# Reading a Nanobody Interface on an Acidic Helical Surface

A lone arginine stands out on this target surface because most of its charged neighbours are acidic. The target is a hemerythrin-like domain-containing protein from a Rhodospirillaceae bacterium, and the binder is a nanobody, a single antibody domain that grips mainly through three loops, CDR1 to CDR3.

Target sequence: MASKIGFVEWQDSFELGYQPLDDSRRFLVESLNDLSRALGDGDYSEGGRLSLRFINAARRHFAREEDILEVIEFPGREDHKAHHGKLITIAKNLEKLCQDHPDPEDVNRGFLELMNMLLDDVIQGDQDFRDYLPRD

Starting binder sequence: QVQLQESGGGLVQPGGSLRLSCAASGSTSRISKMGWYRQAPGKQRELVAAIKRYGLTDYADSVKGRFTISRDNAKNTVYLQMNSLKPEDTAVYYCTAEEYYRSGEYWGQGTQVTVSS

This is the structural model for those sequences.
């Protein structure tokens, strides 16, 4: 029987109102949910593959966001860049946990670390720069 | 400004149970982690348990298997179920809340838990 470790529906409160960033932020949340489904099924080979896919997508998104934050001179941009690095480290640890005799408890904890970091520290933390973004 | 209101403390016999509650009010949208610390007379405050918005928990080794932290995000409330209580659990228990990016930290006034015959 398939189960999910954690599942996130996209919420209006996640929106920045700037489509180029919101499209990739939505993709990251969808990728998180795909990963949750694979890990809940005990498919750690797929979990590892999806962790790597998440890492690659996150790096592309963060590169774009960091370029934007530099251009708009957001005062908190260095803090945001640091948290982007932490998220990547957490995702890499999850990929590693999916290898070599995966322990379901360690994998579940690693996924919860990623989920909380993405949603609280990155997605919601981005609201701090919402008002600096170009309008219309 | 976040205010934390604890409840559920009291006197209980060894082996008994208590359930602590802490409701957060005010500007709560940035709260990512809630939890409990305790301080016994003559000792430093120590972490008891913490929980993040999406379910990640941490427990002190001395309470693992006996205490369970849970969180109702809609009510901005955290609960601590304390089972198999021991005299060593006697302390003032403080609710805490932390904003993401560690941009703010809040503490309740504390509630006394006394485990005694």
């Amino acid at each position: 029987m398939a189960s999910k470790i954690g599942f996130v529906e996209w919420q209006d409160s996640f929106e920045l109102g700037y489509q180029p960033l919101d499209d990739s932020r939505r993709f990251l949340v969808e990728s998180l949910n795909d990963l949750s489904r694979a890990l809940g099924d005990g498919d750690y080979s797929e979990g590892g593959r999806l962790s790597l896919r998440f890492i690659n997508a996150a790096r592309r998104h963060f590169a774009r966001e960091e370029d934007i934050l530099e251009v708009i001179e957001f005062p908190g941009r260095e803090d945001h860049k640091a948290h982007h690095g932490k998220l990547i480290t957490i995702a890499k640890n999850l990929e590693k946990l999916c290898q070599d005799h995966p322990d379901p408890e360690d994998v579940n904890r690693g996924f919860l670390e990623l989920m909380n970091m993405l949603l609280d520290d990155v997605i919601q933390g981005d609201q701090d720069f919402r008002d600096y973004l170009p309008r219309d | 400004q976040v205010q934390l209101q604890e409840s559920g403390g009291g006197l209980v016999q060894p082996g008994g149970s208590l359930r602590l509650s802490c409701a957060a009010s005010g500007s709560t949208s940035r709260i990512s982690k809630m939890g409990w610390y305790r301080q016994a007379p003559g000792k430093q405050r120590e972490l008891v348990a913490a929980i993040k918005r999406y379910g990640l928990t941490d427990y002190a080794d001395s309470v693992k298997g006996r205490f369970t932290i849970s969180r109702d995000n809609a009510k901005n409330t955290v609960y601590l179920q304390m089972n198999s209580l021991k005299p060593e659990d006697t302390a003032v228990y403080y609710c805490t809340a932390e904003e993401y990016y560690r941009s703010g930290e809040y503490w309740g006034q504390g509630t006394q838990v006394t485990v005694s015959s």

Residues are numbered sequentially along each chain, not by an antibody scheme. The arginine is target Arg109. Along the helices around it lie the acids Glu113, Asp120, Asp121 and Asp128, the hydrophobic residues Leu112, Met115 and Leu119, and the polar Asn116 and Gln124. In the starting model, binder Asp58 paired with Arg109, while binder Arg30 and Arg53 faced the acids.

The structures and the binding changes alike came from a structure prediction model's confidence in the interface; nothing was measured in a lab.

Each round applied one or more mutations to the baseline, the best design so far, which was replaced only when a round beat it. The headings give the mutations alone, so try to guess each outcome before reading on.

## Arg30Asn

The mutation was Arg30Asn, in CDR1, and computed binding went down sharply, so the baseline stayed as it was. Arg30 had formed a salt bridge with target Asp128. With asparagine there, the model could no longer place the nanobody with confidence, leaving no new contacts to read. Asparagine is polar but uncharged, so the loss of the charge pairing probably contributed.

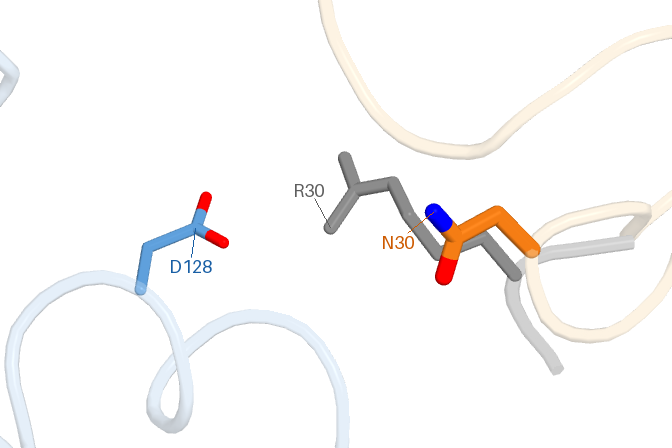
Close-up of Arg30Asn near target Asp128, with the old side chain in gray, the new one in orange and the target residue in blue. Each close-up shows one of several predicted models, with close polar atoms joined by dashes; the discussion ignores those that don't recur across predictions.

## Arg30Glu + Arg53Tyr + Leu56Phe

Arg30Glu, Arg53Tyr and Leu56Phe were made together, and the model considered the result much less likely to bind. The baseline was kept. Arg30 had paired with Asp128, and Arg53, in CDR2, had packed against Asp120 and formed a salt bridge with it. Leu56, also in CDR2, had rested on Arg109, Leu112 and Glu113. No trustworthy arrangement of the new side chains emerged. Two positive charges were lost and a negative one was added beside an acidic surface, which may well have hurt, but the round cannot divide the blame among the three mutations.

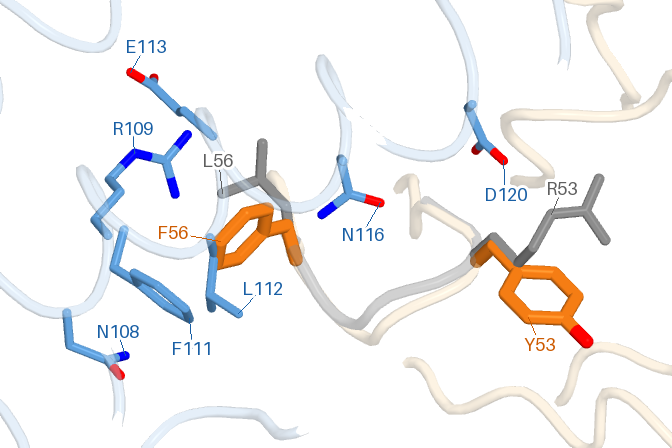
Close-up of Leu56Phe and Arg53Tyr laid onto the earlier design's pose, with target Arg109, Leu112, Glu113, Asn116 and Asp120 among the residues drawn.

## Lys52Tyr + Asp58Ser + Tyr101Phe

This round combined Lys52Tyr and Asp58Ser in CDR2 with Tyr101Phe in CDR3. The modelled interaction became far weaker, and the baseline did not change. Lys52 had packed on Asn116, and Asp58 had held Arg109 through a salt bridge. Tyr101 had reached His80, His83, Asp121 and Gly125, with its side chain hydrogen-bonding to His80 and to the backbone of Asp121. The new complex could not be modelled reliably. Serine cannot replace aspartate's charge, and phenylalanine lacks tyrosine's hydroxyl, so either change could have contributed; the combined test does not say which mattered.

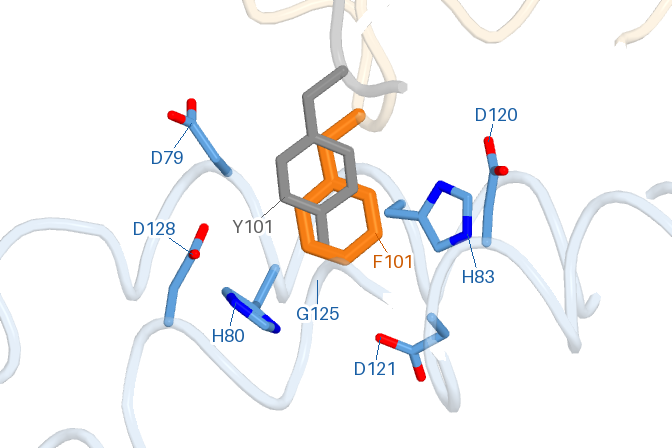
Close-up of Tyr101Phe, with target His80, His83, Asp120, Asp121 and Gly125 among the residues drawn.

## Ser32Gly + Leu56Tyr + Tyr101Leu

The mutations were Ser32Gly in CDR1, Leu56Tyr in CDR2 and Tyr101Leu in CDR3. Together they were predicted to diminish binding severely, and the baseline stood. Ser32 had made a small packing contact with Asp120, Leu56 had covered Arg109, Leu112 and Glu113, and Tyr101 had made the contacts described in the previous round. None of the replacements could be assigned dependable contacts. Leucine at 101 could not supply tyrosine's side-chain hydrogen bonds, a possible factor, though the two other changes leave the cause open.

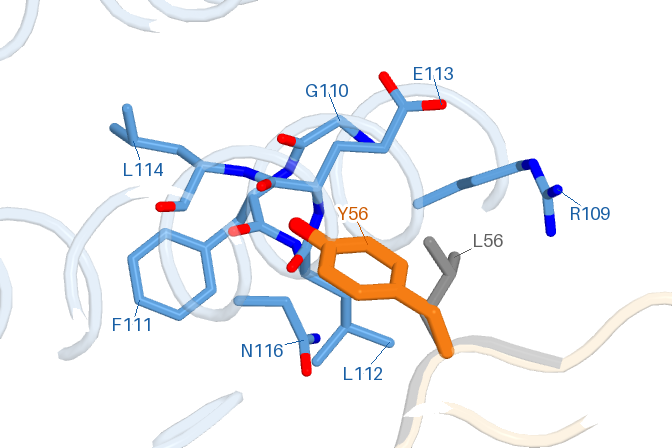
Close-up of Leu56Tyr laid onto the earlier design's pose, with target Arg109, Leu112, Glu113 and Asn116 among the residues drawn.

## Tyr100Asp

Tyr100Asp, in CDR3, was tested alone. Predicted binding was weaker, a plain drop rather than a collapse, and the baseline was retained. Tyr100 had packed on Asp120, Gln124 and Gly125, and its side chain had hydrogen-bonded to the backbone of Gln124. Asp100 kept only the contact with Asp120, and neighbouring Tyr101 lost its packing on Asp121. A likely reason is charge: the mutation placed a small acidic side chain beside an acidic target residue.

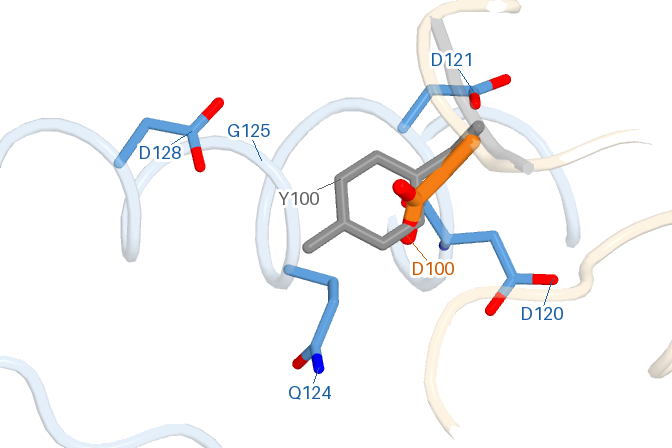
Close-up of Tyr100Asp, with target Asp120, Asp121, Gln124, Gly125 and Asp128 drawn.

## Ser32Tyr + Tyr54Thr + Tyr100Arg

Ser32Tyr, Tyr54Thr and Tyr100Arg spanned all three loops. By the model, this version was far less likely to bind, so it was not carried forward. Tyr54, in CDR2, had packed on Met115, Asn116 and Leu119, while its backbone hydrogen-bonded to Asn116. Ser32 had touched Asp120, and Tyr100 had contacted Asp120, Gln124 and Gly125. The new contacts could not be read with confidence. Threonine is much smaller than tyrosine and may have covered the hydrophobic patch poorly, but this round does not isolate it, and it says little about arginine at 100.

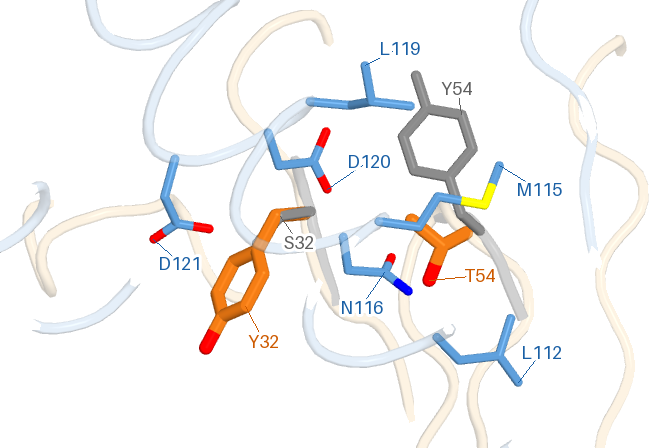
Close-up of Tyr54Thr and Ser32Tyr laid onto the earlier design's pose, with target Met115, Asn116, Leu119, Asp120 and Asp121 among the residues drawn.

## Tyr54Arg

Here Tyr54Arg was the only mutation, and the computed interaction weakened greatly. The baseline remained in place. The position was the same CDR2 tyrosine that had covered Met115, Asn116 and Leu119. After the change, the model found no reliable placement for the complex. Arginine is long enough to reach a surface, but its charge is probably a poor match for the hydrophobic Met115 and Leu119.

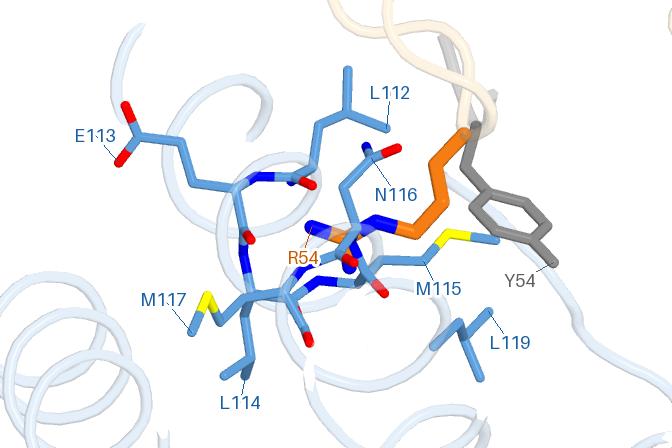
Close-up of Tyr54Arg laid onto the earlier design's pose, with target Leu112, Met115, Asn116 and Leu119 among the residues drawn.

## Tyr101Gly

Tyr101Gly removed an entire aromatic side chain from CDR3, and computed binding went up. The mutant became the new baseline. Tyr101 had packed on His80, His83, Asp121 and Gly125 and had made two side-chain hydrogen bonds. Gly101 kept just one listed interaction, a hydrogen bond from its own backbone to Asp121. The contacts do not explain the gain, since far more was lost than added. The lesson is that a longer contact list does not guarantee a better prediction.

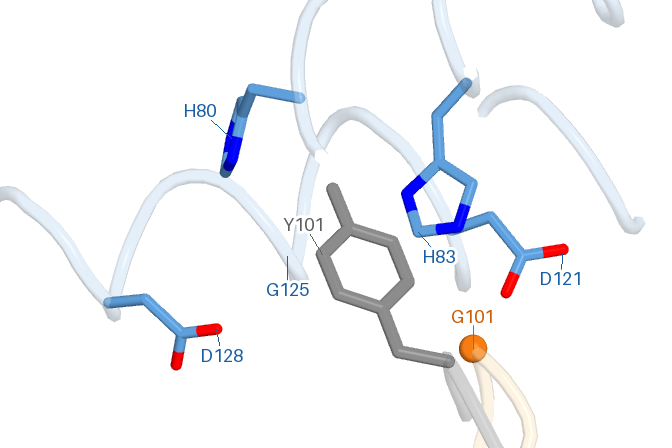
Close-up of Tyr101Gly, with target His80, His83, Asp121, Gly125 and Asp128 drawn.

## Tyr54Phe

On the new baseline, Tyr54Phe was predicted to diminish binding, clearly but not drastically. It was set aside. Phe54 packed on the same Met115, Asn116 and Leu119, and its backbone kept the hydrogen bond to Asn116. The two side chains differ only by tyrosine's hydroxyl, so that polar group probably helped in some way the listed contacts do not capture.

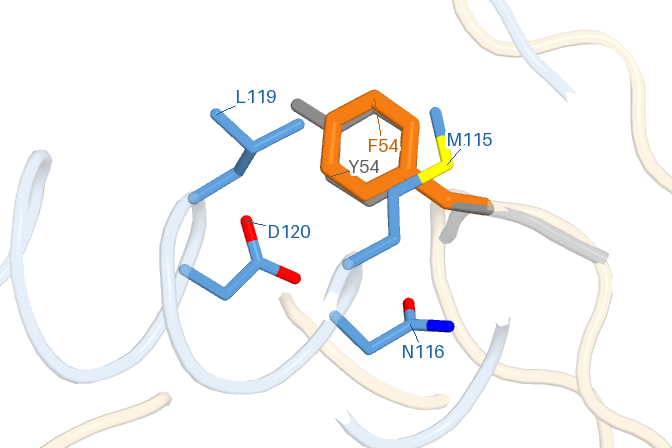
Close-up of Tyr54Phe, with target Met115, Asn116, Leu119 and Asp120 drawn.

## Tyr54Leu

Tyr54Leu kept the position hydrophobic but removed its aromatic ring. The modelled interaction became far weaker, and the baseline was unchanged. Tyr54 had still been packing on Met115, Asn116 and Leu119; with leucine, no confident arrangement remained. Hydrophobicity alone was apparently not enough here, and the loss of the broad, flat ring is a plausible reason.

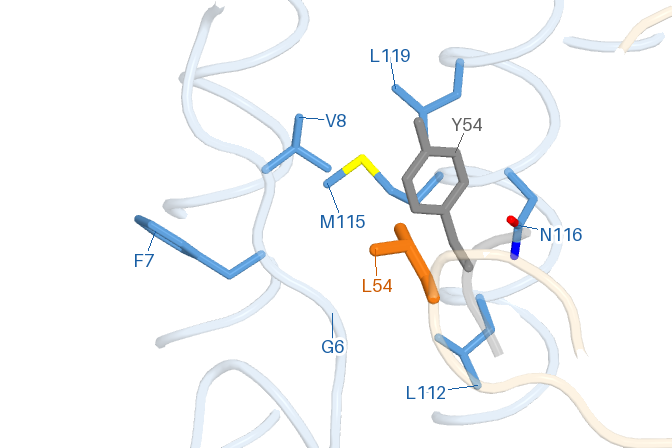
Close-up of Tyr54Leu, with target Leu112, Met115, Asn116 and Leu119 among the residues drawn.

## Arg30Ile + Ser32Lys + Tyr100Arg

This round joined Arg30Ile and Ser32Lys in CDR1 to Tyr100Arg in CDR3. Predicted binding was stronger, and the triple mutant became the baseline. Ile30 gave up the salt bridge with Asp128 and packed on Asp120 and Gln124 instead. Arg100 took over the pairing with Asp128 while still packing on Gln124 and Gly125. Lys32 stayed against Asp120 and added a salt bridge with Asp121. Elsewhere, the backbone of Arg53 gained a hydrogen bond to Asn116, and Tyr54 gained packing on Asp120.

The positive side chains were thus rearranged over an acidic surface, which probably favored the design. The credit belongs to the set, because no mutation was tested alone.

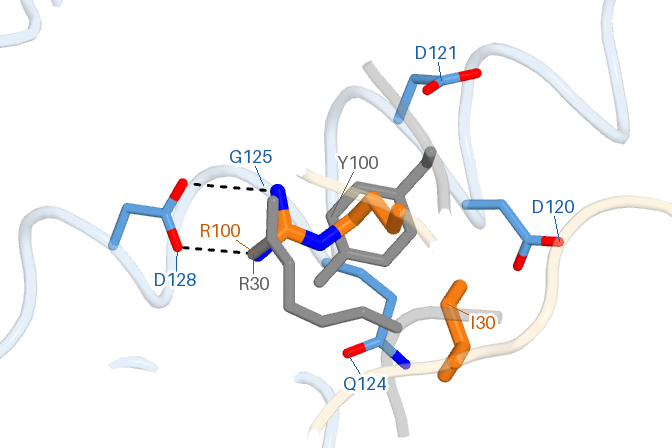
Close-up of Tyr100Arg and Arg30Ile, with target Asp120, Asp121, Gln124, Gly125 and Asp128 drawn.

## Leu56Phe

Leu56Phe, now on its own, made the design less likely to bind, by the model. The drop was plain, and leucine stayed in the baseline. Both side chains packed on Arg109, Leu112 and Glu113, so the contacts do not show why phenylalanine did worse. Its larger ring may simply have fitted less well.

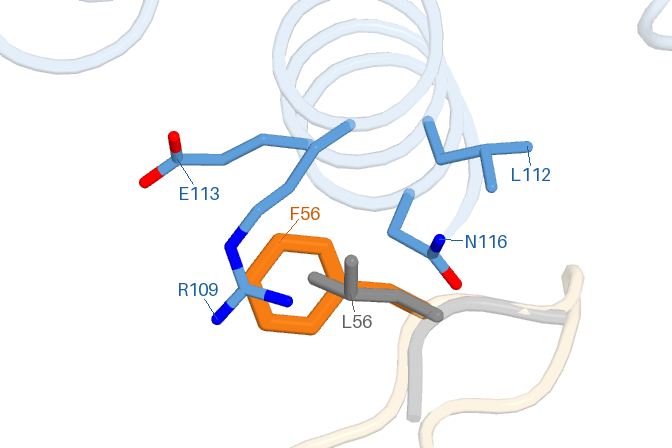
Close-up of Leu56Phe, with target Arg109, Leu112, Glu113 and Asn116 drawn.

## Thr57Ala

Thr57Ala, in CDR2, left computed binding about the same, and the baseline kept its threonine. Before and after, residue 57 made a backbone hydrogen bond to Arg109. Because that bond comes from the binder's backbone, trimming the side chain could plausibly leave it intact.

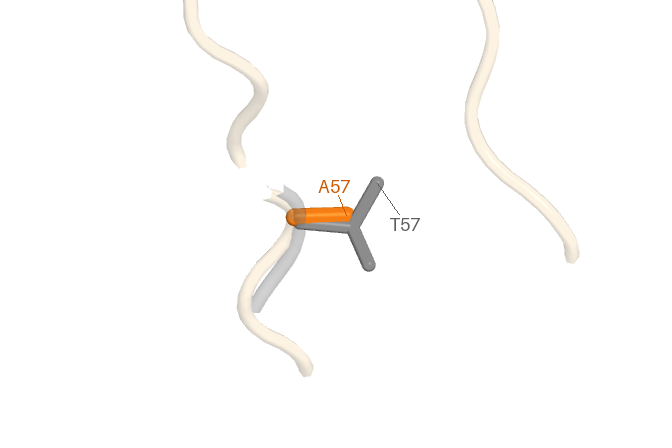
Close-up of Thr57Ala, with no target residue close enough to be drawn.

## Ile30Asn + Gly55Trp + Arg100Asn

Ile30Asn, Gly55Trp and Arg100Asn were introduced together, and predicted binding was much weaker. The baseline was left alone. Asn30 held no lasting contact with the target, whereas Ile30 had packed on Asp120 and Gln124. Asn100 lost the salt bridge with Asp128 and only grazed Asp120 and Gln124. Trp55, in CDR2, made marginal contact with Ile5, Leu112 and Met115, little return for such a large side chain. The backbone hydrogen bond from Arg53 to Asn116 also vanished. Losing the positive charge at 100 probably hurt, though its share cannot be separated from the rest.

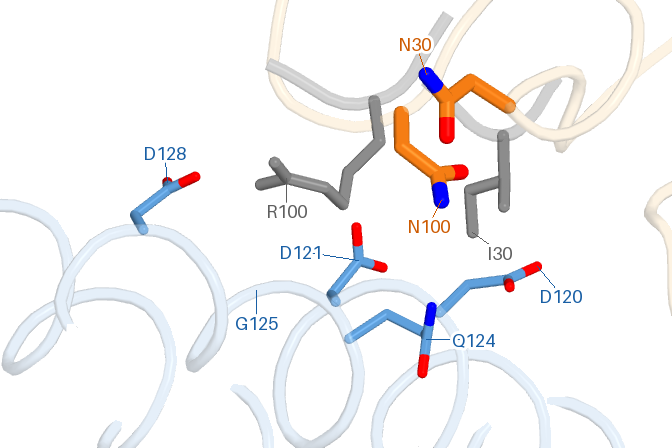
Close-up of Arg100Asn and Ile30Asn, with target Asp120, Asp121, Gln124, Gly125 and Asp128 drawn.

## Lys32Glu + Tyr54Phe + Gly55Leu

The mutations were Lys32Glu in CDR1, with Tyr54Phe and Gly55Leu in CDR2. Computed binding fell steeply, and none was adopted. Lys32 had packed on Asp120 and paired with Asp121. Tyr54 had covered Met115, Asn116, Leu119 and Asp120, and Gly55 had lain at the edge of Leu112. The model offered no dependable picture of the new interface. Glutamate would bring negative charge towards Asp120 and Asp121, a likely problem. Phenylalanine at 54 had already lowered the prediction alone, and the effect of leucine at 55 remains unknown.

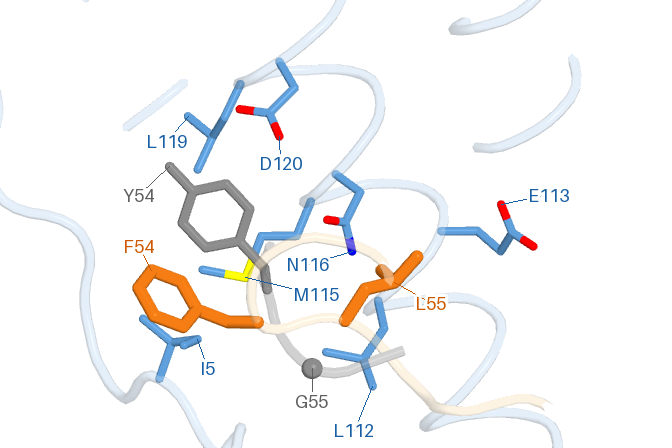
Close-up of Tyr54Phe and Gly55Leu laid onto the earlier design's pose, with target Leu112, Met115, Asn116, Leu119 and Asp120 among the residues drawn.

## Asp58Ile

Asp58Ile was made alone in CDR2, and it was predicted to weaken binding drastically. The baseline kept its aspartate. Asp58 had formed a salt bridge with Arg109; with isoleucine, the model lost confidence in the whole arrangement. Isoleucine has no charge to offer an arginine, which probably explains at least part of the fall.

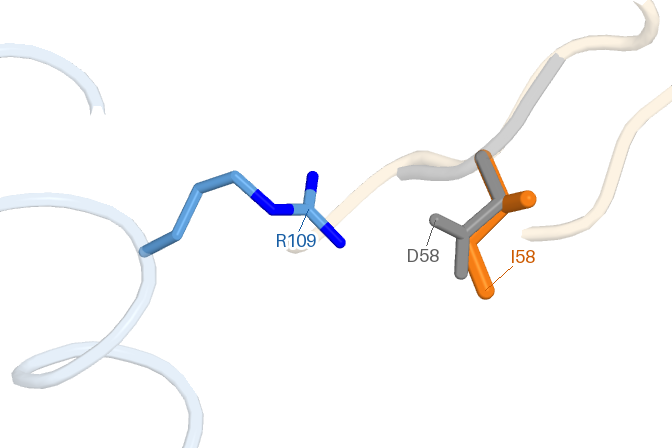
Close-up of Asp58Ile laid onto the earlier design's pose, with target Arg109 drawn.

## The best design

The best design was the baseline left standing after the Asp58Ile round. It differs from the start by Arg30Ile, Ser32Lys, Tyr100Arg and Tyr101Gly, and its predicted binding is far stronger than the starting design's.

Final binder sequence: QVQLQESGGGLVQPGGSLRLSCAASGSTSIIKKMGWYRQAPGKQRELVAAIKRYGLTDYADSVKGRFTISRDNAKNTVYLQMNSLKPEDTAVYYCTAEERGRSGEYWGQGTQVTVSS

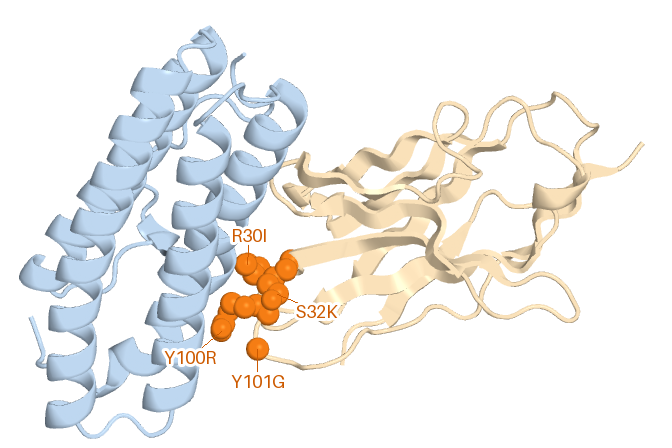
The whole final complex, with the target in pale blue, the binder in pale orange and the side chains that differ from the start shown as orange spheres.

## What this target wants from a binder

The predictions favor a binder that matches the surface's charges while covering its hydrophobic patch.

Asp58 should stay acidic to pair with Arg109: isoleucine alone was very costly, and serine appeared in a combination that failed. Opposite the target's acids, the best model uses Lys52 with Glu113, Arg53 with Asp120, Lys32 with Asp121 and Arg100 with Asp128. Support for Lys52 and Arg53 is indirect, since each was replaced only within a failing group. Lys32 and Arg100 arrived in a successful group, but arginine at 100 had also appeared in a failing one, so its value may depend on its surroundings. Aspartate at 100 was unfavorable alone.

Position 54 calls for tyrosine. Arginine and leucine were strongly unfavorable by themselves, phenylalanine less so, and threonine failed in company. Position 56 favors leucine, since phenylalanine lowered the prediction even while touching the same residues.

Position 30 depends on context. Arginine was better than asparagine in the starting design, yet isoleucine belongs to the best one, where Arg100 holds Asp128. At 101, glycine is favored over the original tyrosine, for reasons the contacts do not reveal. Position 57 tolerates alanine, as its contact comes from the backbone. Glycine at 55 is best left alone for now, because tryptophan and leucine were tried only in groups that failed.

The predictions therefore advise against adding acids beside Asp120, Asp121 and Asp128, removing the acid that faces Arg109, or replacing Tyr54. They also caution against judging a mutation by its number of contacts. All of this is guidance from a model, and whether any of these designs truly binds remains unknown.